Side-chain substitutions in a minibinder for a Rap1a domain protein

The target was a Rap1a immunity protein domain-containing protein from Rhodobacterales.

Target sequence: MKLLAVLLCMTSAPLAAQTASGNEIAAACDHLDEADIRGGYCIGYIIGAWEGIKIGAFEALVVSGAKGTAEELDGMVNSILGICAPVSVERGQIVDIVIGYFEQNPAIRHLPARSLIREAMVESFPCK

Starting binder sequence: SLFAKTHMKAGKLLVELFLKAEEGMTKEEMEEELEEFEEAMEEEYEEFEGSEEEEVTEQEKIVMRWLIDGMIDTFKIFVERQ

The predicted pose of the binder on its target:
């Protein structure tokens, strides 16, 4: 019941006014060591937001005629976003990176979590 | 569309698994459920990829692979933290 209500809110039609803040996601991430939906919300939001950002960039590449293997296209997606992560980076690492970013940046944690997730990845894997 | 249906079915499986975990599971039970969940998710991908009802583009296969892997990893990461 509680889990379903929270997850249904996450799967509802996107509303810009209902974008989770970094504070909200950081609070959920305090429950990662518990059999608790808030830990699942933390992980699911971070991975889902990151995948959604990648899908948007991927769609832009497809419209532009880009082709390649899944790995090559993933690399191109990351380059469009300004993120040059090695292909071996695991999603668990991404979750850890984002949680650390929230902890290290309390002054901006009120901003939309998806924006902070993008900034955390740019900081961690810059394209230079 | 077949993509939307598959995405929603996969998402439902993940939500149902989190609901079961919150009702009460040991880490060992979660690890067993994870194995079953991975198998179910791979089956959903295979049905999507090989569908005779609708032709699926290579781009759709790539994106669905990403989404399926991401959902598997979401629960896997959750379990690893327990």
């Amino acid at each position: 019941m509680k889990l379903l209500a929270v997850l249904l809110c996450m799967t509802s039609a996107p509303l810009a006014a209902q974008t989770a803040s970094g504070n909200e996601i950081a609070a959920a991430c305090d429950h990662l060591d518990e059999a608790d939906i808030r830990g699942g919300y933390c992980i699911g939001y971070i991975i889902g937001a990151w995948e959604g950002i990648k899908i948007g960039a991927f769609e832009a590449l497809v419209v532009s005629g880009a082709k390649g293997t899944a790995e090559e296209l993933d690399g191109m997606v990351n380059s469009i976003l300004g993120i040059c992560a090695p292909v071996s980076v695991e999603r668990g690492q991404i979750v850890d990176i984002v949680i650390g970013y929230f902890e290290q940046n309390p002054a901006i944690r009120h901003l939309p979590a998806r924006s902070l997730i993008r900034e955390a990845m740019v900081e961690s894997f810059p394209c230079k | 569309s077949l993509f939307a249906k598959t995405h929603m079915k996969a998402g439902k499986l993940l939500v149902e698994l989190f609901l079961k975990a919150e009702e009460g599971m040991t880490k060992e039970e979660m690890e067993e459920e994870l194995e079953e969940f991975e198998e179910a998710m791979e089956e959903e991908y295979e049905e999507f990829e090989g569908s005779e009802e609708e032709e699926v583009t290579e781009q759709e296969k790539i994106v669905m692979r990403w989404l399926i892997d991401g959902m598997i990893d979401t629960f896997k990461i959750f379990v690893e933290r327990q």

All structures here were computed, so every effect on binding is a prediction rather than a measurement.

The first trial made two substitutions in the binder's third helix, Asp69Glu and Phe78Tyr. Asp69 grazed target Arg91, while Phe78 lay against target Ala35, Gly39, Gly40 and Ile43. Per the model, affinity probably changed little, and the starting design remained the incumbent, the best so far. Glu69 stayed peripheral, and Tyr78 traded target Ala35 for Asp36, hydrogen bonding to its backbone. Either flat ring seemed to suit this glycine-rich surface.

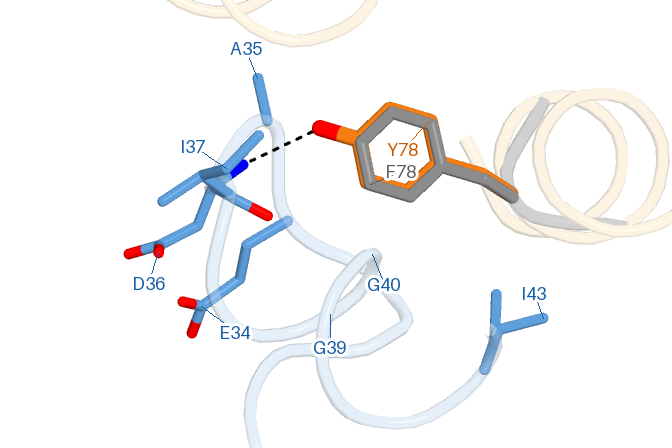
Phe78Tyr, with the old side chain gray, the new one orange, and target residues including Asp36 and Ile43 blue. In every panel, a dashed line is a polar contact in that particular model; a bond that most other predictions lack is treated as absent in the text.

Next came Asp73Asn and Thr74Ile. Asp73 formed a salt bridge with target Arg91, and Thr74 touched target Ile43. The predicted call was reduced binding. Asn73 met Arg91 without pairing charges, while Ile74 moved to target Gly44 and Ile47. The lost bridge was a plausible cause, though neither substitution was tested alone.

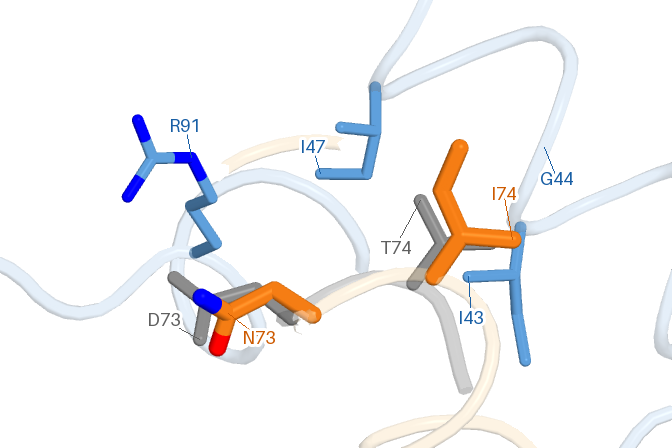
Thr74Ile and Asp73Asn with target Ile43, Gly44, Ile47 and Arg91.

Phe18Trp enlarged a first-helix residue that rested on target Ile37 and Gly40. My reading of the prediction was that binding weakened. Trp18 kept only Gly40, which binder Phe78 no longer touched, suggesting that the bigger ring fitted poorly and disturbed its neighbor.

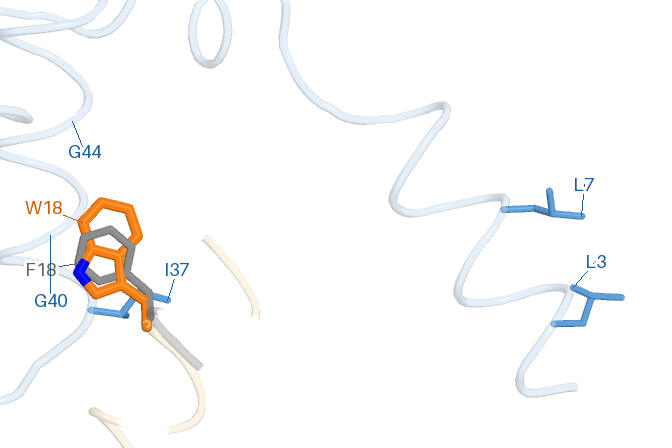
Phe18Trp near target Ile37 and Gly40.

Glu22Arg was paired with Thr74Ala. Glu22, in the first helix, touched target Ile37 near the like-charged Asp36, and Thr74 met target Ile43. With both in place, the modeled binder fell far behind the incumbent. It could not be placed reliably, leaving no contacts to explain why.

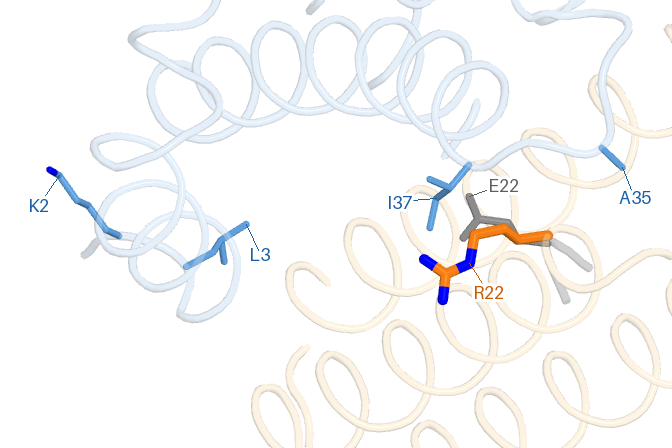
Glu22Arg near target Ala35 and Ile37.

Asp69Glu returned alongside Ile77Leu. Asp69 skimmed target Arg91, while Ile77 nestled against target Ile43, Arg91 and Gly92. Per the model, the pair probably lowered affinity. Glu69 remained marginal and Leu77 lost Arg91, hinting that isoleucine's branching fitted better.

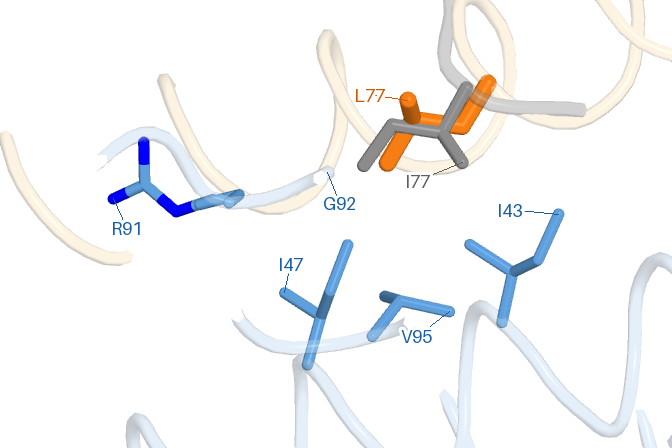
Ile77Leu among target Ile43, Arg91 and Gly92.

The sixth trial combined Phe18Leu with Gly70Ala. Phe18 covered target Ile37 and Gly40, whereas Gly70, in the third helix, scarcely reached target Ile47 and Arg91. The prediction was enhanced binding, and this design became the incumbent. Leu18 kept the ring's partners, Ala70 met target Glu51 and Arg91, and binder Leu19 gained target Ile37. Alanine may have filled a small gap and steadied the helix, but the credit could not be divided.

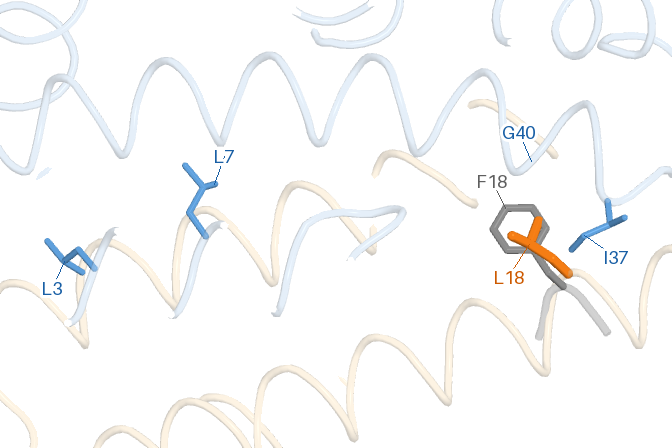
Phe18Leu beside target Ile37 and Gly40.

Asp69Leu and Phe78Thr followed, replacing the aspartate bordering target Arg91 and the ring over target Gly39, Gly40 and Ile43. My guess from the model was much weaker binding. No dependable bound arrangement emerged. Threonine may have been too small to stand in for the ring.

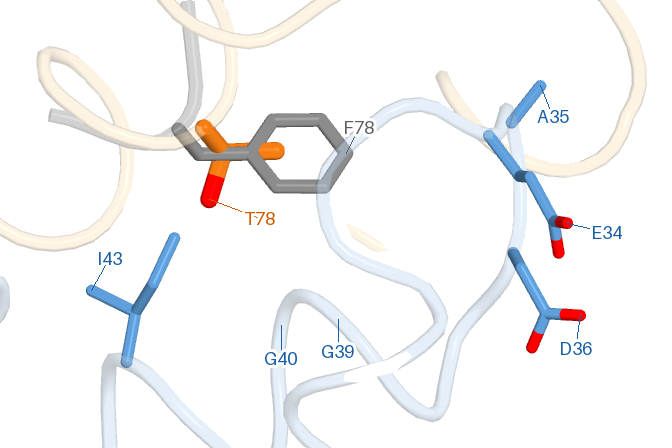
Phe78Thr with target Gly39, Gly40 and Ile43.

Ala21Trp and Ala70Tyr added aromatic side chains. Ala21 only brushed target Ala35, while Ala70 sat against target Glu51 and Arg91. With these in place, the binder was predicted to trail the incumbent badly. Its position was uncertain, so crowding at residue 70 was only a possible explanation.

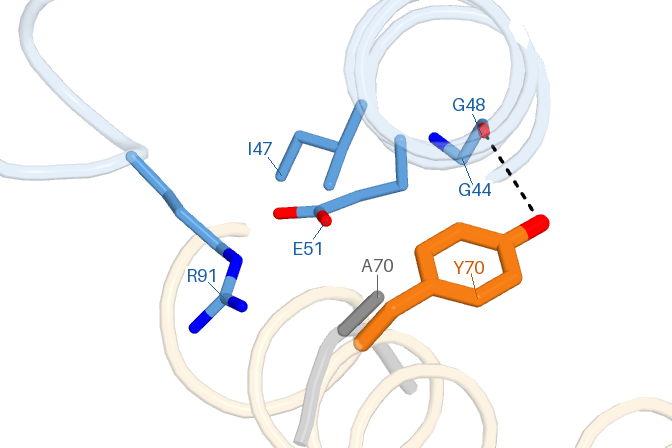
Ala70Tyr near target Ile47, Glu51 and Arg91.

Ile62Met and Ala70Phe changed residues touching target Phe58 and target Glu51 and Arg91, respectively. By the model's account, affinity probably dropped steeply. The binder shifted: Phe70 lay against target Gly44, Ile47 and Gly48, Met62 had no lasting partner, and binder Gln59 left target Phe58 and Val62. A ring at position 70 may have forced the helix out of place.

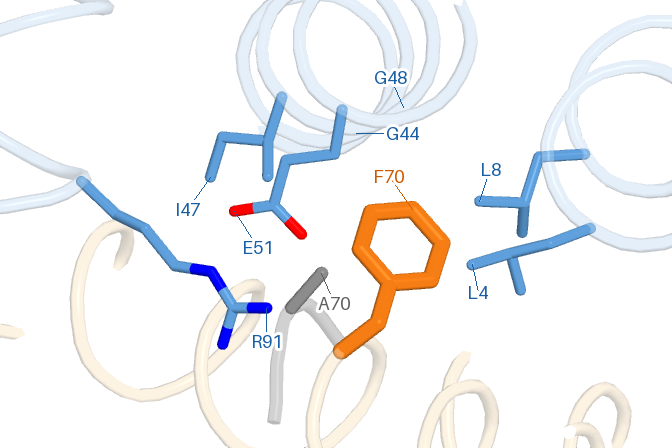
Ala70Phe with target Gly44, Ile47 and Gly48.

The tenth trial looked at Met8Phe and Arg81Val. Met8 grazed target Met10, while Arg81 touched target Leu32 and formed salt bridges with target Asp33 and Asp96. The computed verdict was reduced binding. Phe8 found no steady contact, and Val81 kept only Leu32. Removing a positive charge from this acidic patch likely contributed.

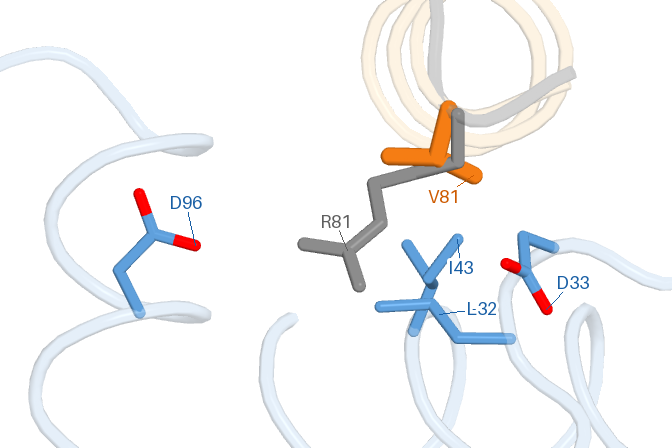
Arg81Val with target Leu32, Asp33 and Asp96.

Leu19Asn put a polar amide where leucine leaned on target Ile37. I took the prediction to mean weaker binding. Asn19 hardly reached Ile37, and binder Glu22 lost its hydrogen bond to that residue's backbone. The greasy isoleucine apparently preferred a hydrophobic neighbor.

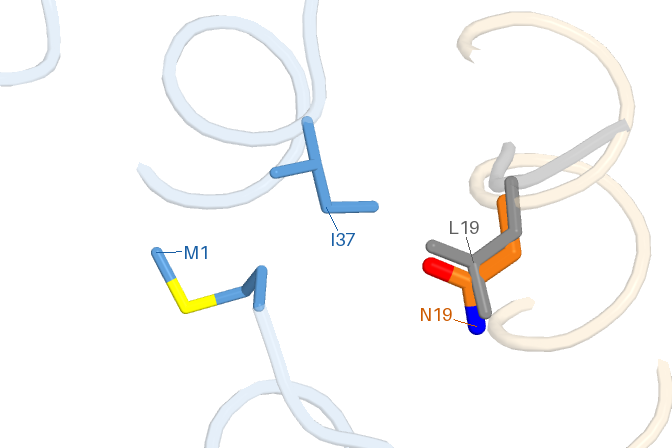
Leu19Asn with target Met1 and Ile37.

Leu18Asn and Glu22Val came together. Leu18 touched target Ile37 and Gly40, while Glu22 lay against target Asp36 and Ile37 and bonded to the latter's backbone. So altered, the modeled binder fell well short of the incumbent. It shifted, and neither new residue held a steady contact, perhaps because hydrophobic packing and a hydrogen bond were removed at once.

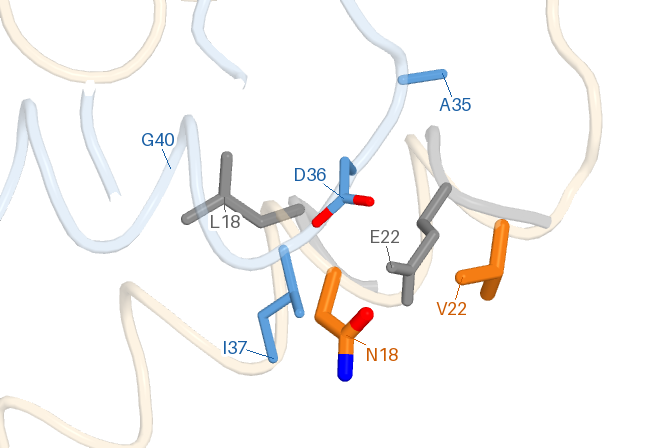
Glu22Val and Leu18Asn near target Asp36, Ile37 and Gly40.

Gln59Glu and Gln82Ile were next. Gln59 rested on target Phe58 and Val62, and the terminal Gln82 hydrogen bonded to the target backbone at Leu32, Glu34 and Ala35. Per the model, affinity probably rose, and both were carried forward. Binder Glu59 kept the same partners, Ile82 exchanged the hydrogen bonds for packing against Glu34 and Ala35, and binder Phe78 gained target Asp36. Nonpolar contact may have suited this target loop, although the new charge could also have mattered.

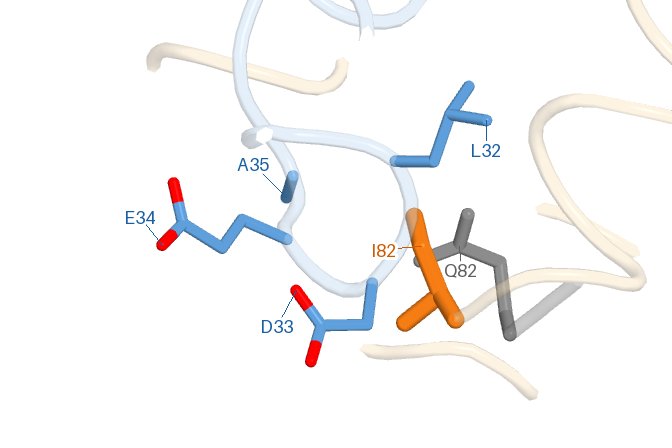
Gln82Ile beside target Leu32, Asp33, Glu34 and Ala35.

Glu22Arg then reappeared with Phe78Asn. Glu22 held the backbone of target Ile37, and Phe78 covered the target patch around Gly39 and Gly40. The predicted call was greatly reduced binding. In a shifted arrangement, Arg22 bonded to the target backbone at Leu32, Glu34 and Asp36, but Asn78 only skimmed the patch and binder Leu18 lost its packing. New hydrogen bonds apparently could not make up for lost hydrophobic contact.

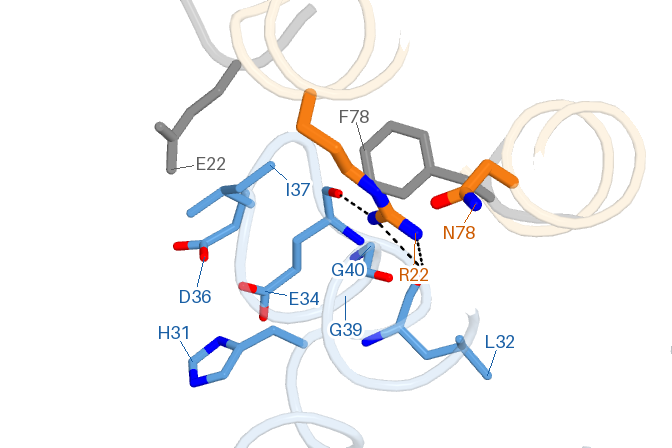
Glu22Arg and Phe78Asn with target Leu32, Glu34, Asp36 and Gly39.

Glu22Ser shortened and neutralized the side chain lying against target Asp36 and Ile37. My reading of the model was stronger binding, making this the new incumbent. Ser22 kept those contacts and the hydrogen bond to Ile37, although binder Leu18 slipped off Ile37. Relief of repulsion from Asp36 was the likely benefit.

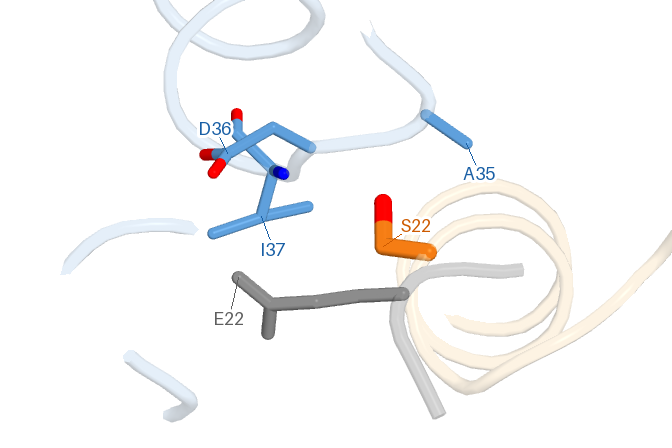
Glu22Ser with target Ala35, Asp36 and Ile37.

Arg81Tyr and Ile82Tyr changed the binder's tip. Arg81 touched target Leu32, bonded to the backbone of target Gly92 and paired with target Asp96, while Ile82 met target Glu34 and Ala35. With both tyrosines, the binder was predicted to underperform the incumbent. The packing survived, but Tyr81 lost Gly92 and offered Asp96 only a hydrogen bond, probably a poor exchange for a salt bridge.

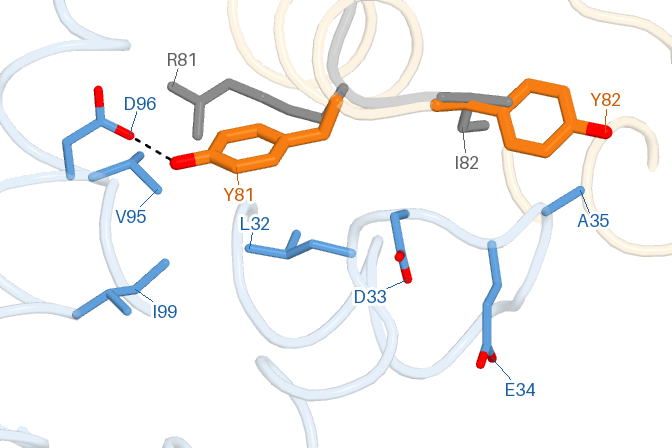
Arg81Tyr and Ile82Tyr near target Leu32, Glu34, Ala35 and Asp96.

Val15Ile and Val63Met enlarged two valines. Val15 brushed target Val6, and Val63 sat on target Ile55 and Phe58. Per the model, affinity probably stayed about level, so neither was kept. Ile15 reached target Leu7 and Met63 added target Glu59, yet the extra contact brought no evident gain.

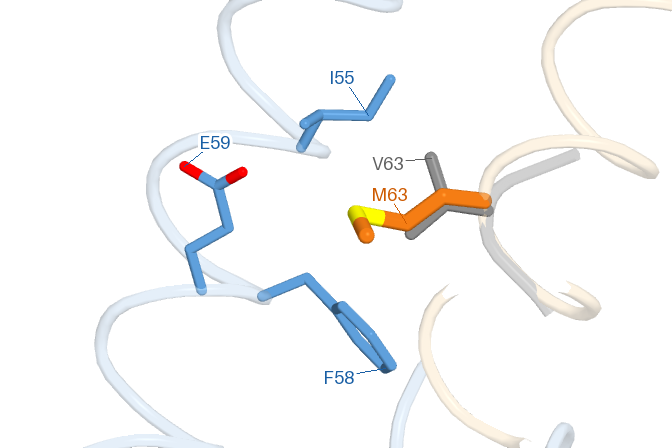
Val63Met with target Ile55, Phe58 and Glu59.

Another trial joined Ser22Arg to Thr74Asn. Ser22 touched target Asp36 and bonded to target Ile37, while Thr74 met target Ile43. The prediction was sharply reduced binding. Arg22 touched Ile37 without the hydrogen bond, Asn74 made only glancing contacts, and binder Phe78 lost Ile43. Either substitution could have been responsible.

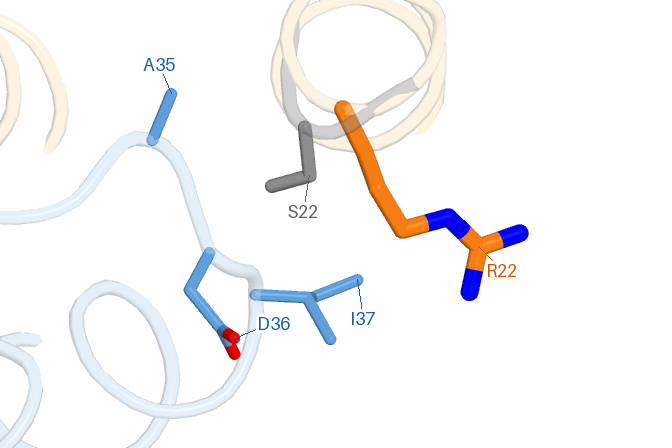
Ser22Arg with target Ala35, Asp36 and Ile37.

Val63Phe and Arg81His replaced the valine on target Ile55 and Phe58 and the arginine engaging target Leu32, Gly92 and Asp96. My guess from the model was weaker binding. Phe63 kept the same partners, but His81 retained only Leu32, again suggesting that arginine's reach and charge mattered.

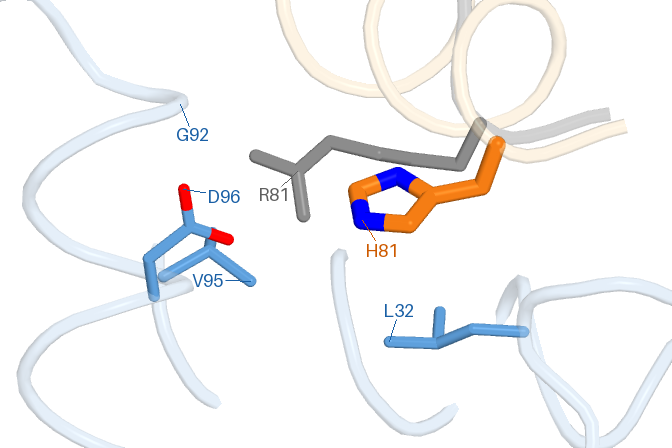
Arg81His with target Leu32, Gly92, Val95 and Asp96.

The best design came from the fifteenth trial and carried Phe18Leu, Glu22Ser, Gln59Glu, Gly70Ala and Gln82Ile. It was predicted to bind far better than the start, with a confidently modeled interface.

Final binder sequence: SLFAKTHMKAGKLLVELLLKASEGMTKEEMEEELEEFEEAMEEEYEEFEGSEEEEVTEEEKIVMRWLIDAMIDTFKIFVERI

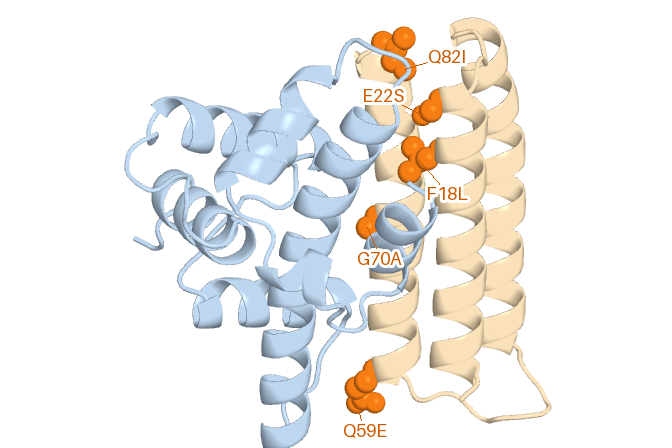
The final complex, with the target pale blue, the binder pale orange, and side chains that differ from the start as orange spheres.

The predictions favored an interface carried mainly by the binder's third helix. At one end, hydrophobic Ile62, Val63, Trp66 and Leu67 covered the area around target Ile55 and Phe58. Farther along, binder Thr74, Ile77 and an aromatic ring at 78 gathered around target Ile43 and the nearby glycines. Complementary charges were preferred, with binder Asp73 facing target Arg91 and binder Arg81 facing target Asp96. Alanine at binder position 70 and isoleucine at 82 also fitted, though each arrived with a second substitution.

On the first helix, the predictions favored hydrophobic residues at 18 and 19 and a small, neutral hydrogen-bonding residue at 22, beside target Asp36 and Ile37. They argued directly against tryptophan at 18 and asparagine at 19. Paired substitutions also suggested avoiding arginine at 22, rings at 70, small polar residues at 78, and loss of charge at 73 or 81.